# Mutating a minibinder against a SixA phosphatase family protein

The target is a SixA phosphatase family protein from Desulfovibrionaceae.

Target sequence: MLVHLMQHGACLPKEADPEQPLSPVGIDLIRRNAISMRSLGMDFDRIITSNKLRALQSAEIVAKTIGYPVEGIAADTRFKPSARPEKSLEALEEYAAELVLVVGHLPSLEHLASRLLGGADGVRLHFANGGLTCIETSPTFSQSVLHWHLQPRHLSLLGN

Starting binder sequence: EVSEDDFNPEEKEILNKLREFFPDEYVQEIIKLILSESGDGYSRSFYLSMLLSFVEYIKKRKEQ

Folding the sequences together gives this model.
Amino acid sequence: MLVHLMQHGACLPKEADPEQPLSPVGIDLIRRNAISMRSLGMDFDRIITSNKLRALQSAEIVAKTIGYPVEGIAADTRFKPSARPEKSLEALEEYAAELVLVVGHLPSLEHLASRLLGGADGVRLHFANGGLTCIETSPTFSQSVLHWHLQPRHLSLLGN
Amino acid sequence: EVSEDDFNPEEKEILNKLREFFPDEYVQEIIKLILSESGDGYSRSFYLSMLLSFVEYIKKRKEQ
Repeated sequence: MLVHLMQHGACLPKEADPEQPLSPVGIDLIRRNAISMRSLGMDFDRIITSNKLRALQSAEIVAKTIGYPVEGIAADTRFKPSARPEKSLEALEEYAAELVLVVGHLPSLEHLASRLLGGADGVRLHFANGGLTCIETSPTFSQSVLHWHLQPRHLSLLGN
Repeated sequence: EVSEDDFNPEEKEILNKLREFFPDEYVQEIIKLILSESGDGYSRSFYLSMLLSFVEYIKKRKEQ
């Protein structure tokens, strides 16, 4: 399974809107990176997001841009900001497909990546808003390989 | 134009491999971006390795 991880785009603070939708800057960045993903011929068998509006909106922008059916996006609380990696792995097993995109949050994405890549003393991945990471994992999550880890500006640059 | 003099031999090799995929002016934009981010807790070698790994990954998928 090739697991692709993305943190949602920049969002409004709770004080401005308690549902924290994507900000105009966040929408623009995710749209630009989704265009890059389309130009590079990227697609997915599953797009999964958390239950948070900012993550769902990010996933919808990607899906619409690359031609993934928006109604096929799965929302799952096991990818919320506080999700434990064991719960996220249970969800990945249930959604098992060759090419999976997860749109999630910190710190849960960092914890999930650390759990897959063998723990605290390895490479620590920093998930900027709209960056993209690919980890290949075995069906039991016992063997994983980091294929690549892109900052959002790197993804924008490479898709032009 | 950005200088590569401070890059080690491994980093220079990665840059040369990237030139197989991109024209020189595009590689210069990559170098500028890497230098602007090199203080963020990742080494230049890590950033360059991830860029090359991604480009090679995309090439392999297109060959399928």

All structures and binding outcomes here are computed predictions, not measurements.

## 1. L33I/F54L/V55I

For L33I/F54L/V55I, the model expects binding to fall sharply. In the starting binder, F54 on helix 3 sits against a hydrophobic patch formed by target L40, M42, W148, L150 and L158. Binder L33, on helix 2, lies against target R153, H154 and L157, while binder V55 only grazes the target. The variant cannot be placed reliably, so its contacts are unknown. Losing the aromatic ring is one plausible cost, and the starting design remains the running best.

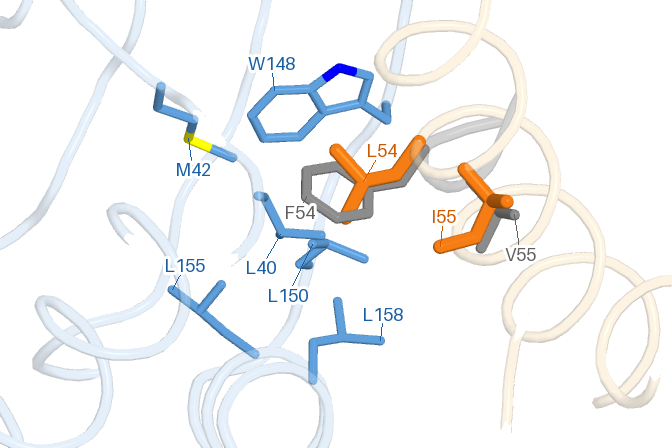
Binder mutations F54L/V55I, with old side chains in gray, new ones in orange and target residues, including L40, W148 and L158, in blue. Throughout, dashed lines are the polar contacts of just the one model drawn; the text goes by what most predictions agree on, which may be fewer bonds.

## 2. E37R/F54I/Y57M

Were the binder to take on E37R/F54I/Y57M, the predicted result would be a large loss of binding. Binder E37 forms a salt bridge with target R153 and a hydrogen bond with H154, and binder Y57 rests on target C134 and W148. No dependable complex emerges. Arginine could repel target R153, and removing two aromatic rings could leave hydrophobic surface uncovered.

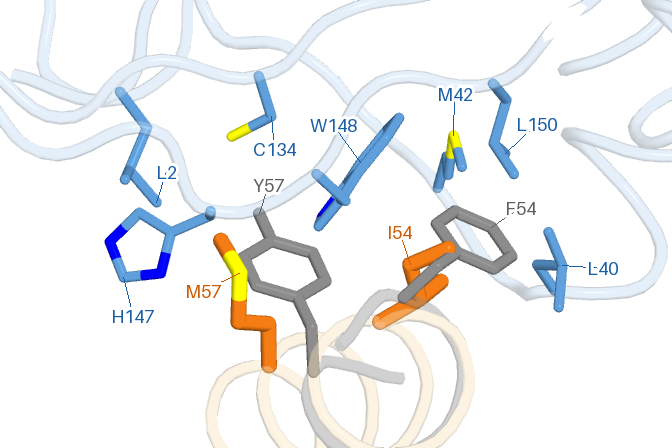
Binder mutations F54I/Y57M near target L40, M42, C134 and W148.

## 3. Y26N/Y42E/M50Q

The model's output for Y26N/Y42E/M50Q is impaired binding. Binder Y42 reaches from a loop to hydrogen-bond with target H149 and the backbone of R124 and H126, whereas glutamate finds no lasting partner. Binder N26 and Q50 both make hydrogen bonds to the target backbone, so the disengaged loop residue is the likeliest, though unproven, source of the loss.

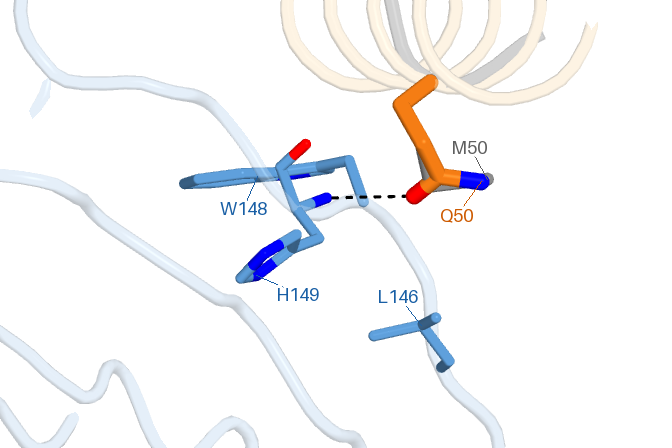
Binder mutation M50Q beside target L146, W148 and H149.

## 4. E29K/L33R/F54M

With E29K/L33R/F54M, binding is expected to drop steeply. The model settles on no clear arrangement, leaving only the old contacts to reason from. Arginine at binder position 33 would bring positive charge close to target R153, and flexible methionine lacks the broad, flat face that binder F54 offers the hydrophobic patch.

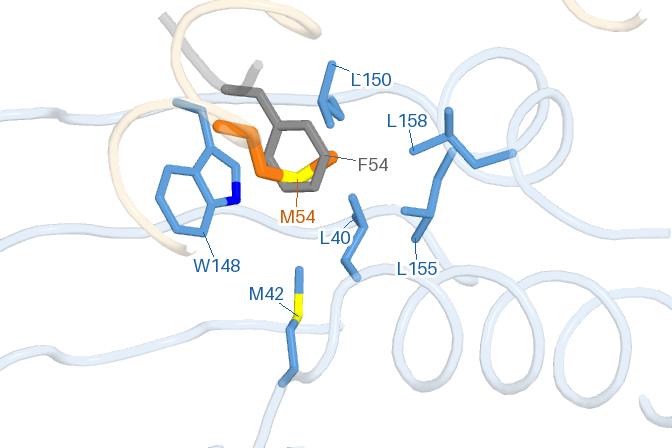
Binder mutation F54M among target L40, M42, W148, L150 and L158.

## 5. F21L/S53G/F54L

Taking on F21L/S53G/F54L would weaken predicted binding. Binder L54 still meets target W148, L150 and L158 but no longer reaches L40 or M42, suggesting that leucine is too small to span the patch. Binder Y26 also loses its hold on target L157. Binder positions 21 and 53 make little or no contact before or after, although glycine may destabilize helix 3.

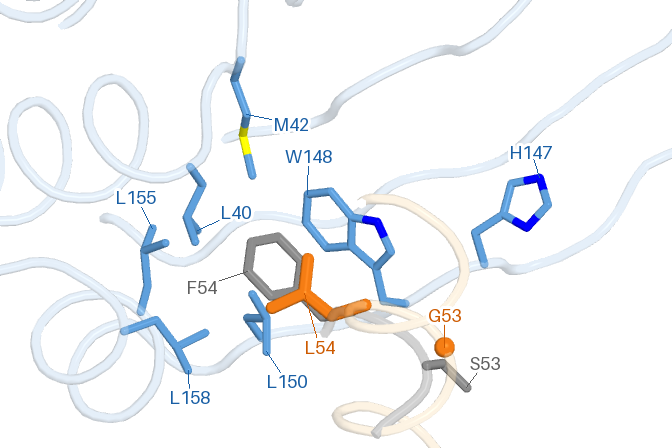
Binder mutations S53G/F54L with target L40, M42, H147, W148 and L150.

## 6. Y26F/E29A/I34S

For Y26F/E29A/I34S, the model returns impaired binding. Binder F26 lies against target L157 and L158 but lacks the hydroxyl that bonded to the L157 backbone. Binder A29 gains contact with that same leucine, while binder S34, E37 and L51 all lose contact with target H154. Weaker anchoring along this target helix may outweigh the added nonpolar contact.

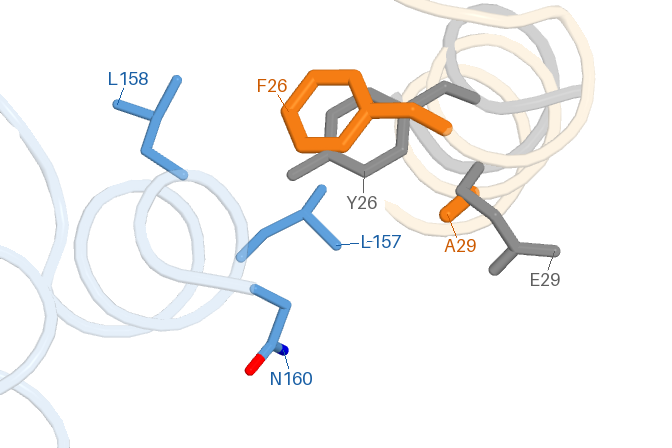
Binder mutations Y26F/E29A near target L157, L158 and N160.

## 7. E29R/E37V/I58W

The model expects E29R/E37V/I58W to reduce binding greatly. It gives no trustworthy placement, so any explanation is tentative. Valine cannot keep the salt bridge from binder E37 to target R153, and tryptophan may be too bulky where binder I58 fits against target L40 and M42.

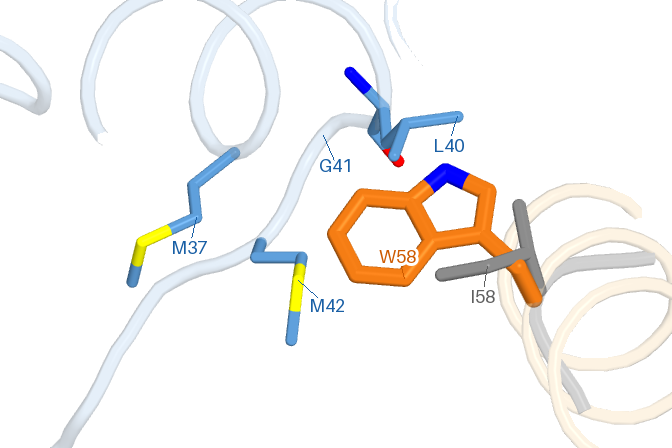
Binder mutation I58W near target L40, G41 and M42, with the variant laid onto the earlier design's pose.

## 8. E29G/L33K/I58T

Were the binder to carry E29G/L33K/I58T, predicted binding would suffer badly. Again the new contacts cannot be resolved. Like the arginine in variant 4, binder K33 would put a positive charge beside target R153. Glycine may also loosen helix 2, and threonine offers less nonpolar surface to target L40 and M42. The starting design is still the running best.

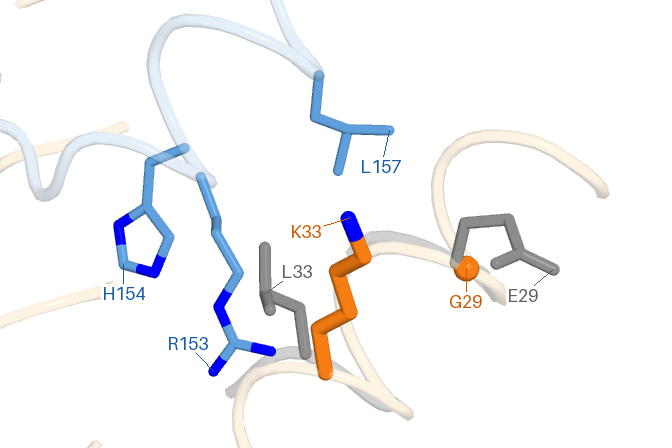
Binder mutations E29G/L33K near target R153, H154 and L157, with the variant superimposed on the earlier design's pose.

## 9. Y26H/I30V/F46W

The computed outcome for Y26H/I30V/F46W is improved binding. Where binder Y26 bonded to the backbone of target L157, H26 bonds to the backbone of target L158 and N160, at the end of the chain. Binder V30, though smaller than isoleucine, touches target H154 and L158 as well as L157. On helix 3, binder W46 meets target L146, where phenylalanine met H149.

Shorter side chains may let helix 2 sit more snugly, but no mutation can be credited separately. All three are carried forward into the new running best.

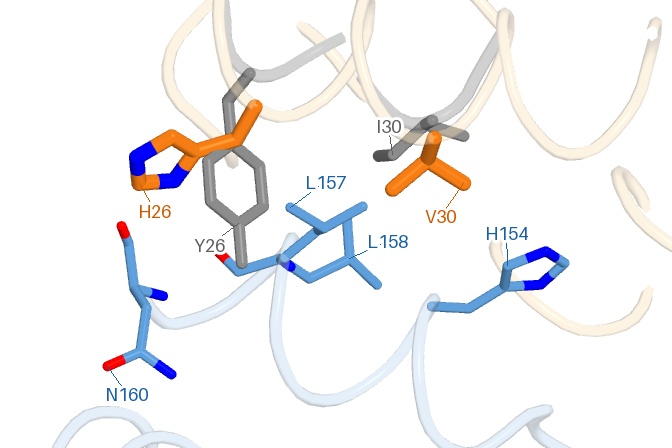
Binder mutations Y26H/I30V with target H154, L157, L158 and N160, the old binder laid onto the new pose.

## 10. F22Y/I34T/Y42W

For F22Y/I34T/Y42W, the model expects binding to fall below the running best. Binder W42 keeps none of tyrosine's contacts with target R124, H126 and H149, suggesting that an aromatic ring alone is not enough here. Binder Y22 bonds to the backbone of target L158 but leaves L40, and binder H26 loses both backbone bonds. New hydrogen bonds from binder T34 to target H154 apparently do not compensate.

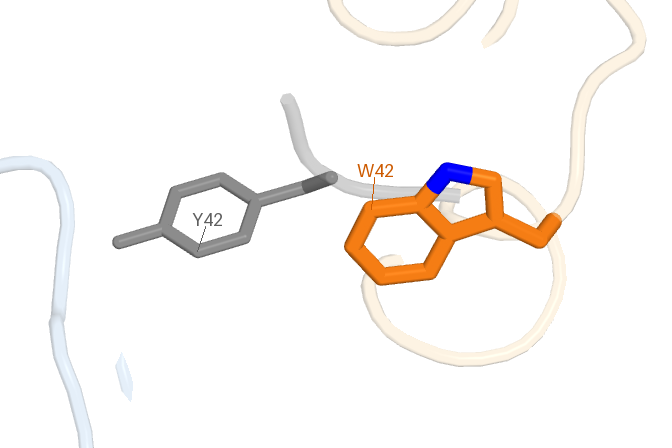
Binder mutation Y42W, with the old binder laid onto the new pose and no target residue near enough to draw.

## 11. I34N/D40Y/Y57M

Adopting I34N/D40Y/Y57M would bring a loss of modeled binding. In the running best, binder Y57 hydrogen-bonds to target H4 and lies against C134 and W148; methionine reaches only target H147 and W148. Binder N34 merely brushes target H154, and the backbone bonds made by binder H26 disappear. These losses seem to outweigh the contact that binder Y40 gains with target H126.

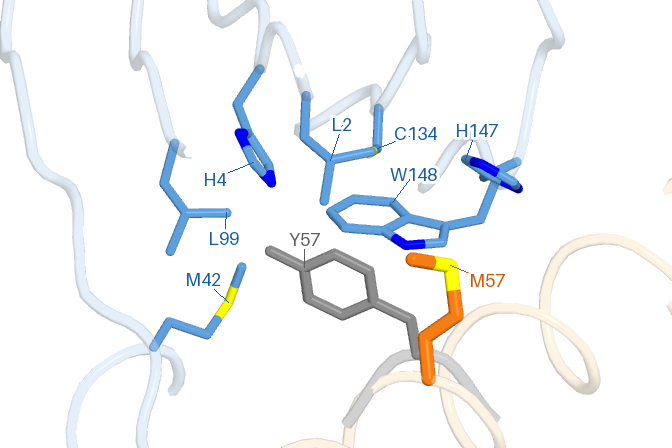
Binder mutation Y57M among target H4, C134, H147 and W148.

## 12. F22L/V30T/L33M

The prediction for F22L/V30T/L33M is impaired binding. Threonine resembles valine in shape but is polar, and binder T30 retains only a glancing contact with target L157. Binder L22 keeps target L158 but loses L40, while binder M33 preserves leucine's partners. Thinner hydrophobic contact is a reasonable explanation, together with binder H26 again losing its bonds to the target backbone.

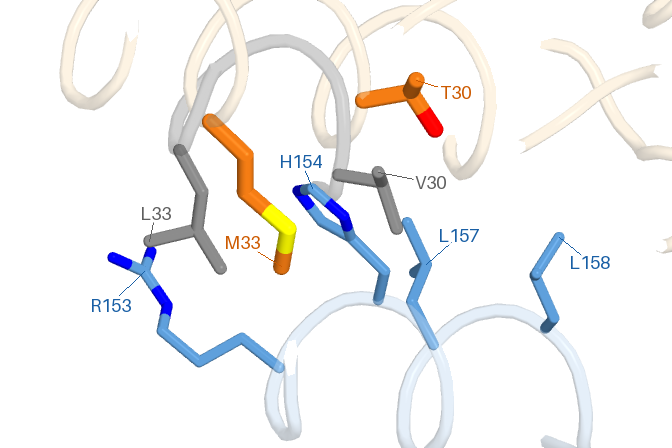
Binder mutations V30T/L33M beside target R153, H154, L157 and L158.

## 13. L33A/I34V/S49Q

With L33A/I34V/S49Q, the model expects binding to rise. Binder A33 touches only target R153, binder V34 stays on target H154, and binder Q49 has no stable partner. Elsewhere, binder E37 gains a salt bridge with target R153, binder Y47 meets target H149, and binder Y42 shifts from target H126 toward R124.

Trimming helix 2 may give neighboring residues room to settle, although this mix of gains and losses does not fully explain the result. All three mutations join the running best.

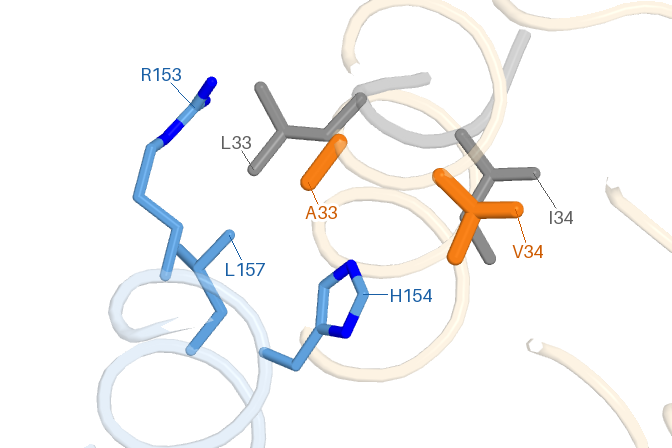
Binder mutations L33A/I34V facing target R153, H154 and L157.

## 14. H26Y/V30I/Y47K

Were the binder to take on H26Y/V30I/Y47K, predicted binding would decline. Two of these mutations restore starting residues: binder Y26 trades backbone bonds with target L158 and N160 for bonding to L157, and binder I30 only skims the two leucines. Binder K47 keeps target H154 but loses tyrosine's contacts with H149 and Q151. The result fits a preference for compact residues on helix 2, though the lysine prevents a clean test.

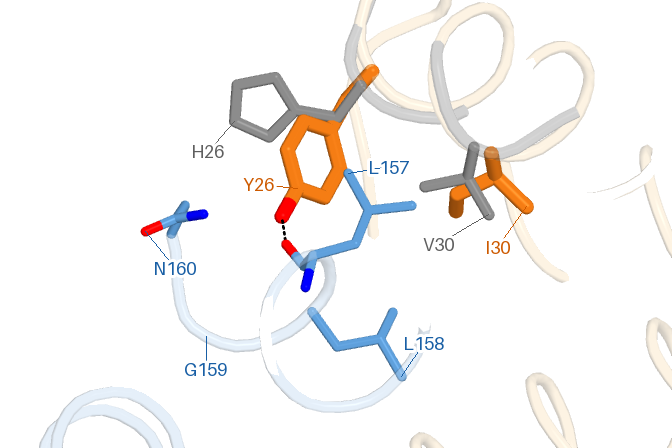
Binder mutations H26Y/V30I near target L157, L158 and N160, with the old binder superimposed on the new pose.

## 15. F22I/M50V/R61I

The model's output for F22I/M50V/R61I is severely impaired binding. Binder I22 loses target L40, binder I61 meets target M42 in place of L99, and binder H26 loses its backbone bonds. Binder V50 keeps target W148 and H149, though valine is less suited to a helix than methionine. The contacts alone do not explain so large a drop.

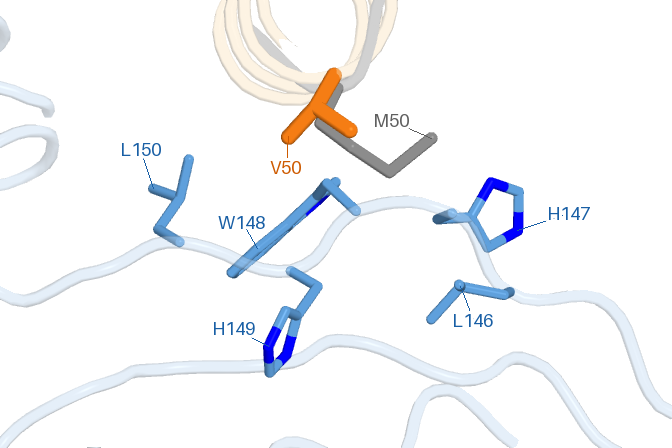
Binder mutation M50V near target L146, W148 and H149.

## 16. V30S/E37Q/L51W

For V30S/E37Q/L51W, binding is expected to fall a long way. Neutral binder Q37 cannot form the salt bridge with target R153, and binder S30 loses target L158. Binder W51 gains contact with target H154, L157 and L158, but its bulk may displace neighbors, since binder H26 lets go of target L158. Extra contacts at one position need not improve the whole interface.

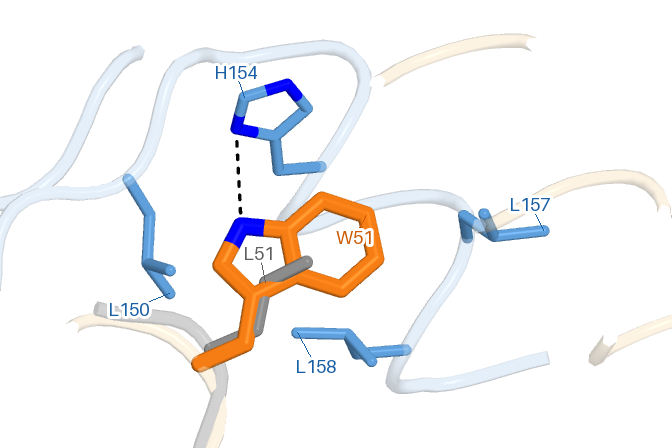
Binder mutation L51W among target L150, H154, L157 and L158.

## What this target wants from a binder

The overall best in predicted binding is variant 13, which carries Y26H/I30V/L33A/I34V/F46W/S49Q relative to the start.

Final binder sequence: EVSEDDFNPEEKEILNKLREFFPDEHVQEVIKAVLSESGDGYSRSWYLQMLLSFVEYIKKRKEQ

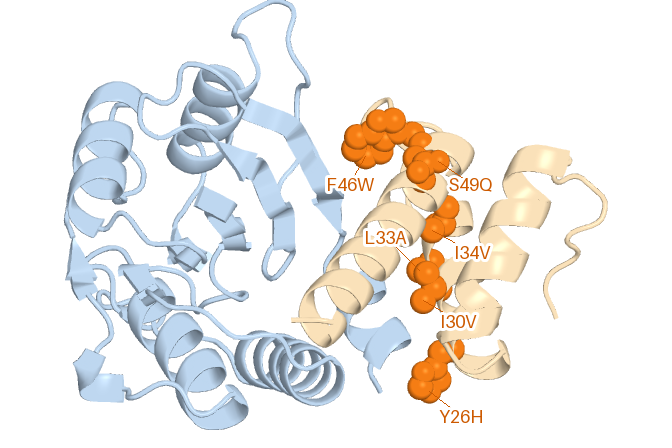
The final complex, with the target in pale blue, the binder in pale orange and side chains that differ from the start as orange spheres.

The predictions favor large, mostly aromatic side chains on binder helix 3. F54 spans the hydrophobic patch around target L40, M42 and W148, supported by binder W46, M50 and I58. Binder Y47 and Y57 combine ring packing with hydrogen bonds to target Q151 and H4, respectively.

On binder helix 2, they favor compact residues: histidine at 26 to bond with the target's terminal backbone, and small nonpolar side chains at 30, 33 and 34. In the binder's loops, they favor phenylalanine at 22 against target L40 and L158, glutamate at 37 opposite target R153, and tyrosine at 42 to bond with the backbone of target R124.

The modeled results argue against positive charge at binder position 33, losing the negative charge at 37, polar residues at 30 or 34, tryptophan at 51 or 58, and replacing F22, Y42, F54 or Y57. Because every variant changes three residues at once, each of these preferences is an inference from combinations.